Scientist: The target is the Death on curing protein from Halobacteriales: MTDLDYPDAETIHTLHADIVVSDADTEPGVHSSADVESALEYIRGRGFFGQGPETIHEKAAHLMRLLVANHPYVDGNKRTALNTVELFYLLNGYHFAYEDESIRTILKEFAIQEQAVNIEHVIEYCRTHAVPED

The starting design is an 85-residue minibinder: MSRRRRSRFIWKAALLLLAKQSAEKVYRRFLLFLLQYYRARGENDPERAAREARELEELVERAGGDREAIRRIIERRLDRYFKNL

Where do they meet?

Colleague: The binder's first helix lies across the target's L15, L87, L90 and L91, and its second reaches toward the target's E133. Nearby, binder lysines pair with the target's D5, D8, E10 and D18. Every structure and binding outcome here is computed, not measured.

Scientist: The binder's R6, in the N-terminal loop, has no lasting contact with the target. Could R6Q cost the binder some of its grip?

Colleague: No, the predicted grip stays as before. Q6 hydrogen-bonds to the target's H95, but a bond from a presumably flexible loop may be worth little.

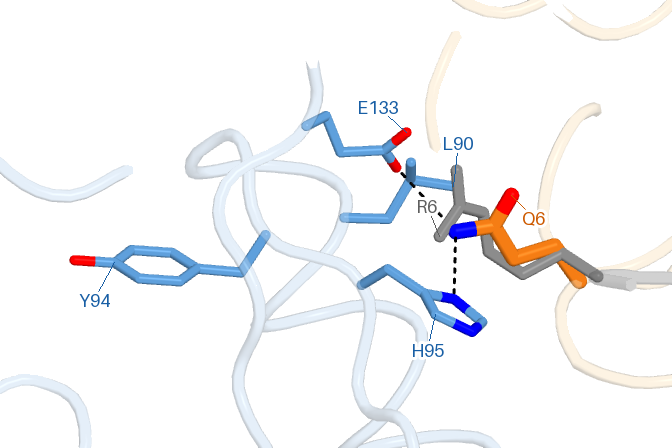
R6Q near the target's L90, Y94, H95 and E133, with the old side chain gray, the new one orange and target residues blue. Each close-up shows one of several predicted models, with close polar atoms joined by dashes; only those that persist from model to model count as bonds in the text.

Scientist: R6Y, at the same unengaged arginine: keep or toss, binding-wise?

Colleague: Either. Predicted binding is unaffected. The tyrosine rests against the target's E86, L90 and H95 and hydrogen-bonds to the backbone of its F96. Those contacts bring no clear benefit, so the baseline remains the starting design.

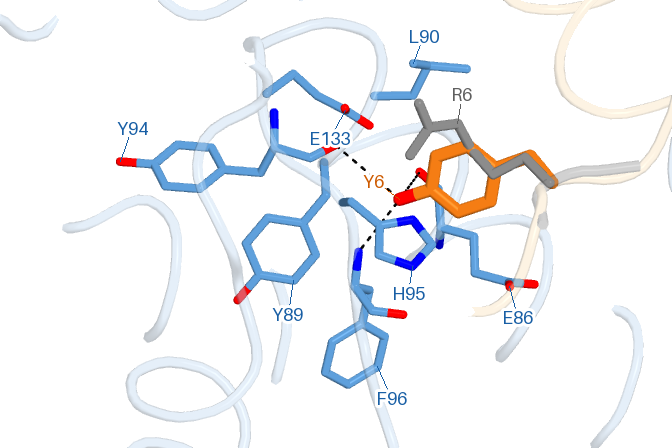
R6Y with the target's E86, L90, H95 and F96.

Scientist: K20, in the binder's first helix, forms salt bridges with the target's D8 and E10. If the baseline acquired K20F, which direction would binding move?

Colleague: Steeply downward, the predictions say. This mutant cannot be placed reliably on the target, so its contacts are unknown. The likely trouble is that an uncharged, greasy ring cannot complement the acidic side chains as lysine does. K20 stays.

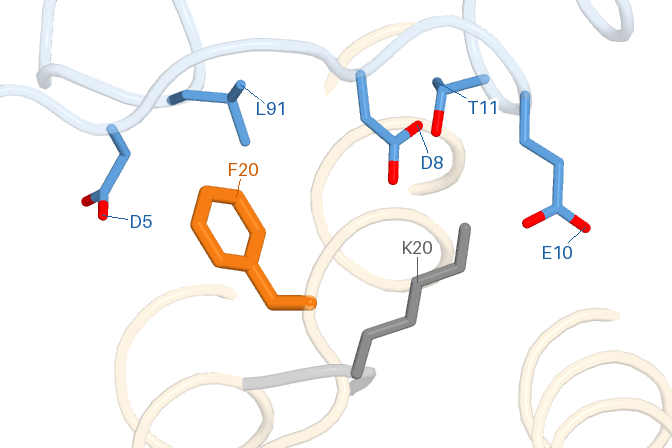
K20F, laid onto the earlier design's pose, near the target's D8, E10 and T11.

Scientist: The binder's L32, in the second helix, leans on the target's E133. Explain what L32F does to binding.

Colleague: It enhances predicted binding, and this mutant becomes the baseline. F32 still meets E133, perhaps covering more of it with its broad ring. The binder's L17 also reaches the target's T11 and L87, while salt bridges from binder K12 to target D18 and binder K20 to target E10 drop out. Improved packing may outweigh those losses.

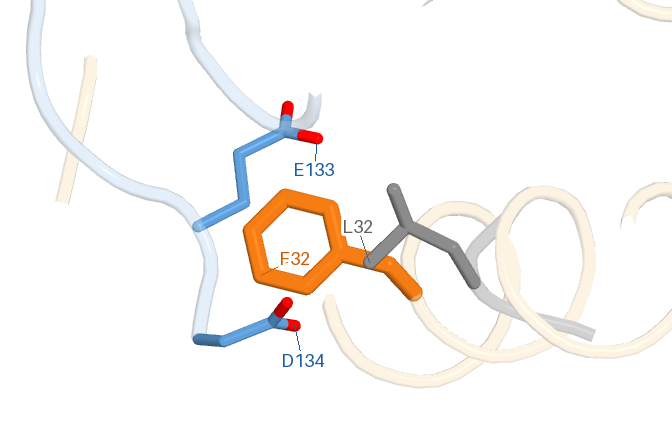
L32F beside the target's E133 and D134.

Scientist: R29, also in the binder's second helix, hydrogen-bonds to the backbone of the target's L90. Does R29F do anything to binding at all?

Colleague: Not really, it's predicted to be neutral. F29 makes nonpolar contact with L90 instead, while the binder's first helix gains some contacts and loses others. It looks like an even exchange.

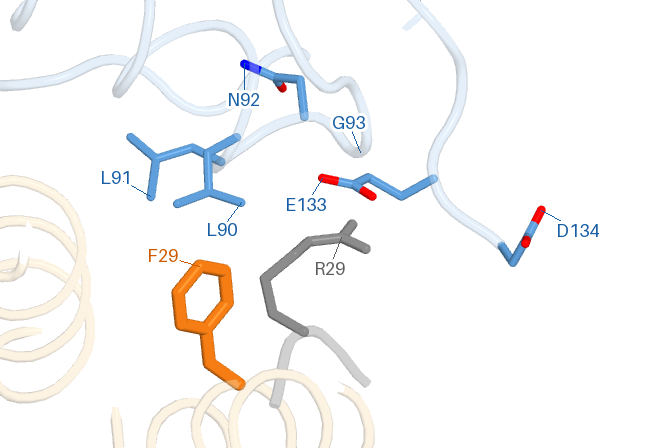
R29F near the target's L90, L91 and D134.

Scientist: The binder's L17, in the first helix, touches the target's T11, L87 and L91. Would L17F be a gain or a loss?

Colleague: Neither one, as modelled. The ring keeps L91 but trades the target's T11 and L87 for its Y6, P7 and D8. Extra bulk seems to relocate the packing without improving it.

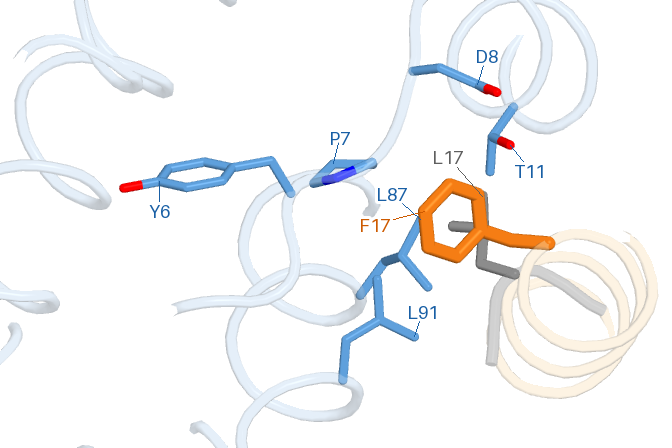
L17F among the target's Y6, P7, D8, T11, L87 and L91.

Scientist: Could L17V, shortening that same leucine, cost the binder some grip?

Colleague: No, the computed grip holds. Valine retains the target's T11 and L91, though it misses L87, and the binder's K12 and K20 recover their lost salt bridges. Nonpolar size appears to matter little here, and the baseline keeps leucine.

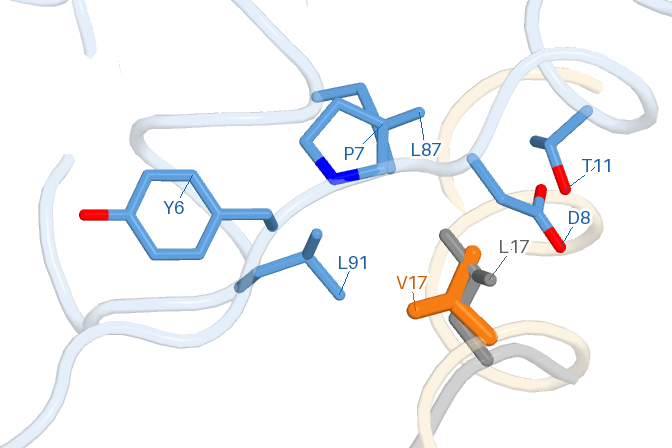
L17V near the target's T11, L87 and L91.

Scientist: R29A removes the binder arginine that bonds to the target's L90 backbone. Keep or toss?

Colleague: Either, since predicted binding is unaffected. Alanine makes no lasting contact, while the binder's F32 picks up the target's Y94. With both alanine and phenylalanine tolerated, the arginine's hydrogen bond is probably dispensable.

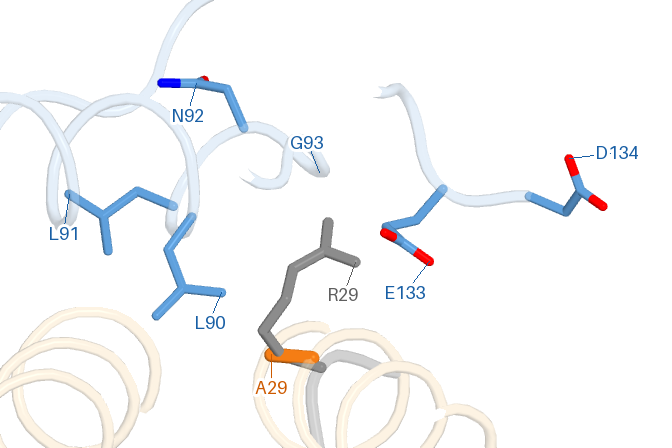
R29A near the target's L90, L91 and D134.

Scientist: Q21, in the binder's first helix, only grazes the target's D5. Suppose the baseline acquires Q21L. Where does binding go?

Colleague: Probably nowhere; the prediction stays flat. Leucine settles against D5, but it offers a carboxylate no polar partner, which may be why the closer contact earns nothing.

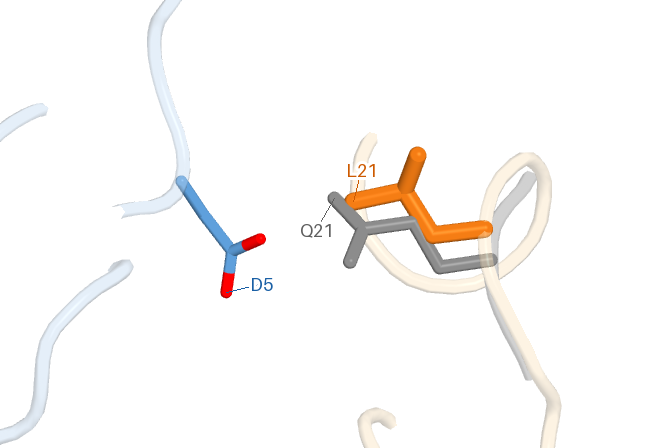
Q21L beside the target's D5.

Scientist: The binder's I10, early in the first helix, nestles against the target's N83, E86 and L87. Explain what I10Y does to binding.

Colleague: It impairs predicted binding, so I10 stays. Tyrosine hydrogen-bonds to the target's N83 and E86 and reaches its L15, yet both this position and the binder's L17 lose the target's L87. The long ring may fit less well than compact isoleucine, and the new hydrogen bonds do not compensate.

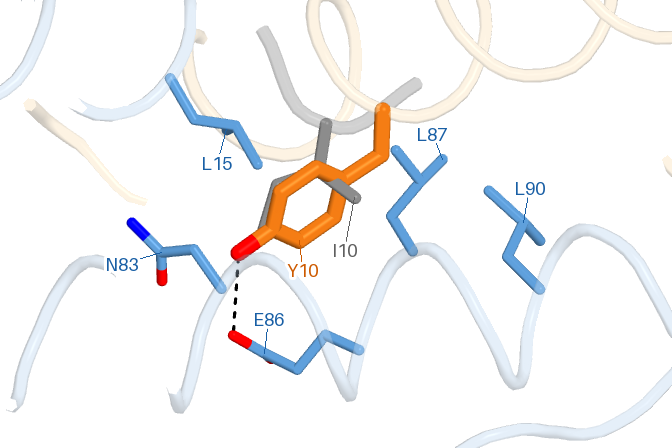
I10Y among the target's L15, N83, E86, L87 and L90.

Scientist: Back to the binder's L17, against the target's T11, L87 and L91. Does L17H do anything to binding?

Colleague: Yes, it strengthens it in the predictions, making L32F+L17H the baseline. Histidine keeps L91 and both touches and hydrogen-bonds to the target's D5, which the binder's K25 releases. The binder's F9, K12 and A13 gain contacts too, but they gained the same ones with L17F to no effect. The likelier explanation is a ring that can serve a leucine and an aspartate at once, as the purely nonpolar side chains cannot.

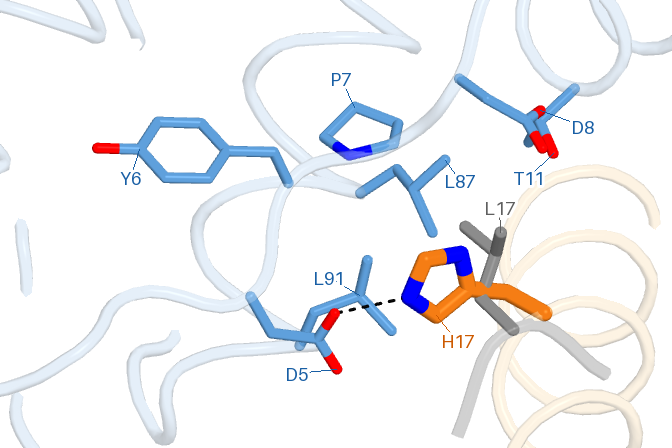
L17H near the target's D5, T11, L87 and L91.

Scientist: R67, in the binder's fourth helix, has no persistent partner on the target. Is R67K a gain or a loss?

Colleague: Neither is predicted. Lysine preserves the charge and finds no partner either, so little change is to be expected.

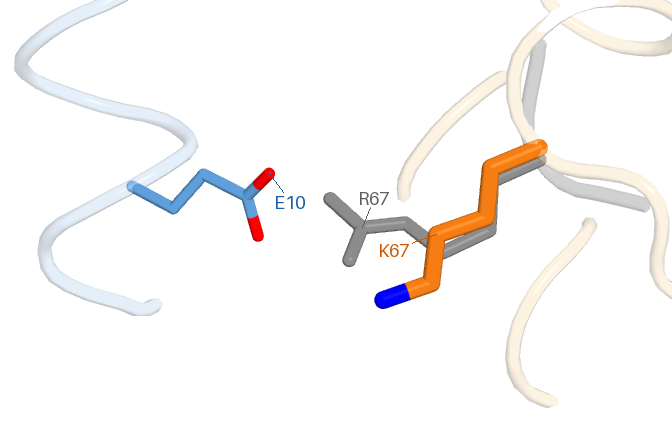
R67K with the target's E10.

Scientist: The binder's R3, in the N-terminal loop, just brushes the target's D100. Could R3E loosen the grip?

Colleague: No, the modelled grip stays as it was. Glutamate holds no contact with the target. Tolerating a charge reversal suggests that this position contributes little.

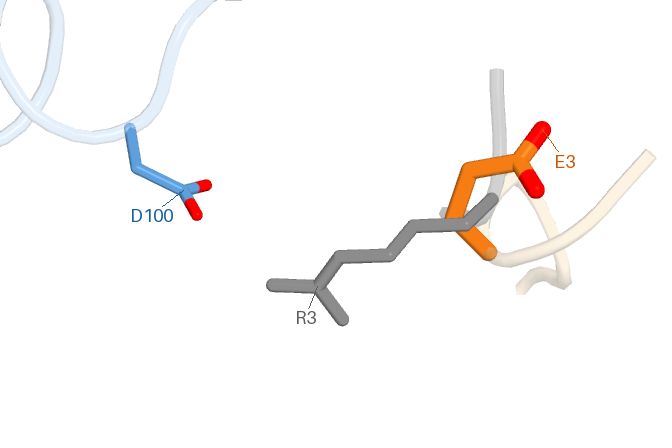
R3E with the target's D100.

Scientist: In the current baseline, the binder's R6 touches the target's L90 and H95, bonds to its Y94 backbone and pairs with its E133. R6D: keep or toss?

Colleague: Either; computed binding is about the same, and R6 stays. Aspartate finds different partners, forming a salt bridge with the target's R79 and a hydrogen bond with its N83. The binder's R29 also loses a salt bridge to the target's D134. The loop seems adaptable, which would fit glutamine and tyrosine being neutral here too.

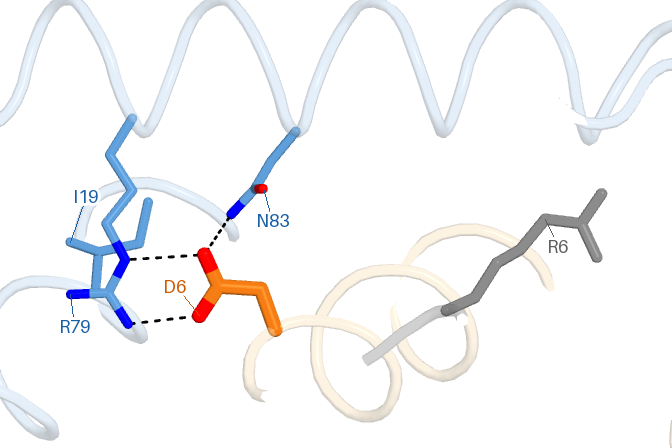
R6D, with the old binder laid onto the new pose, near the target's I19, R79 and N83.

Scientist: The binder's R29 lies against the target's L90 in this baseline and has that salt bridge to D134. With R29M, which direction would binding move?

Colleague: Upward, most likely, and the baseline becomes L32F+L17H+R29M. Methionine gives up the salt bridge but stays on L90, where the binder's F32 joins it and the binder's A14 lets go. A flexible nonpolar chain may fit that leucine better than a rigid ring or a small alanine. Those neutral replacements were made before L17H, however, so the comparison is imperfect.

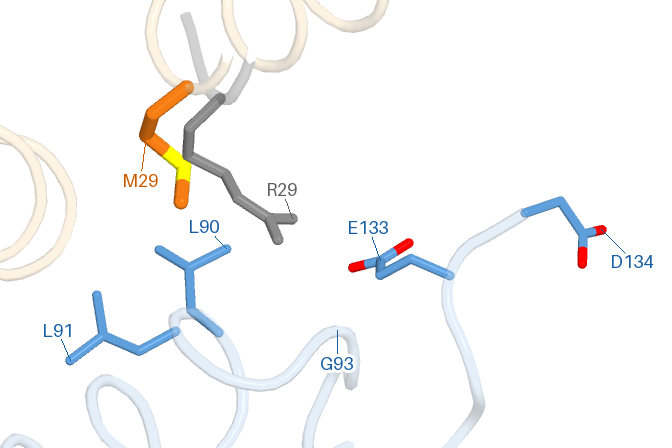
R29M near the target's L90, L91, E133 and D134.

Scientist: The binder's I10 still sits against the target's N83, E86 and L87. Explain what I10Y does on this baseline.

Colleague: It impairs predicted binding severely, and is dropped. Tyrosine now touches the target's E86, L87 and L90, but loses N83 and forms no hydrogen bonds. The binder's N-terminal arginines rearrange, with R6 leaving the target's L90. Since L87 is retained this time, losing it cannot explain both results. Poor accommodation of the larger side chain could, though the contacts don't explain the size of this drop.

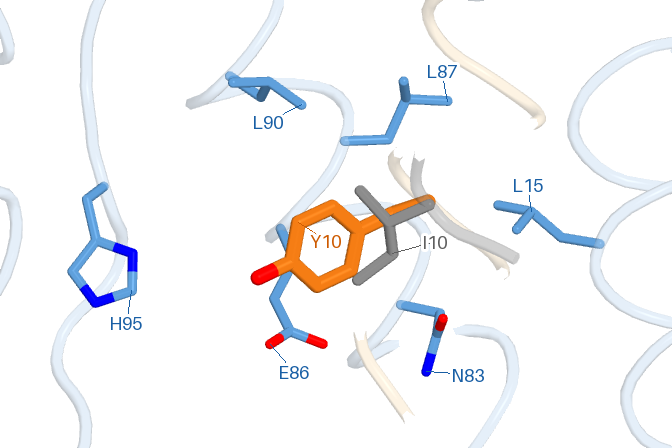
I10Y with the target's N83, E86, L87, L90 and H95.

Scientist: Which design comes out best overall?

Colleague: L32F+L17H+R29M, which has a confidently modelled interface and is predicted to bind far better than the starting design: MSRRRRSRFIWKAALLHLAKQSAEKVYRMFLFFLLQYYRARGENDPERAAREARELEELVERAGGDREAIRRIIERRLDRYFKNL

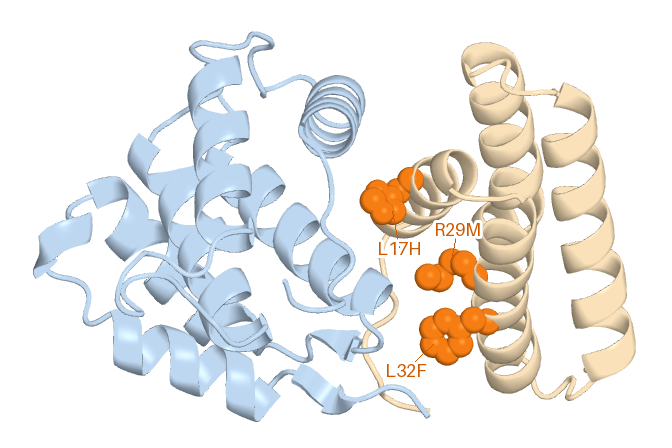
The final complex, with the target pale blue, the binder pale orange and the side chains that differ from the start as orange spheres.

Scientist: So what does this target want from a binder?

Colleague: The predictions favor nonpolar packing on its leucines, with polar partners for the acidic residues alongside. The binder's I10 and A13 cover the target's L87, its W11, M29 and F32 cover L90, and its H17 and L18 cover L91. Binder F9 and K12 meet the target's D18, though neither was varied.

On the binder, the favored choices are compact isoleucine at 10, histidine at 17 to bond with the target's D5, and lysine at 20 facing the target's D8 and E10. The second helix does best with flexible methionine at 29 and aromatic phenylalanine at 32. Binder positions 3, 6, 21 and 67 tolerate the replacements tried, and new contacts alone do not promise stronger predicted binding. The things to avoid are tyrosine at binder position 10 and phenylalanine in place of the binder's K20.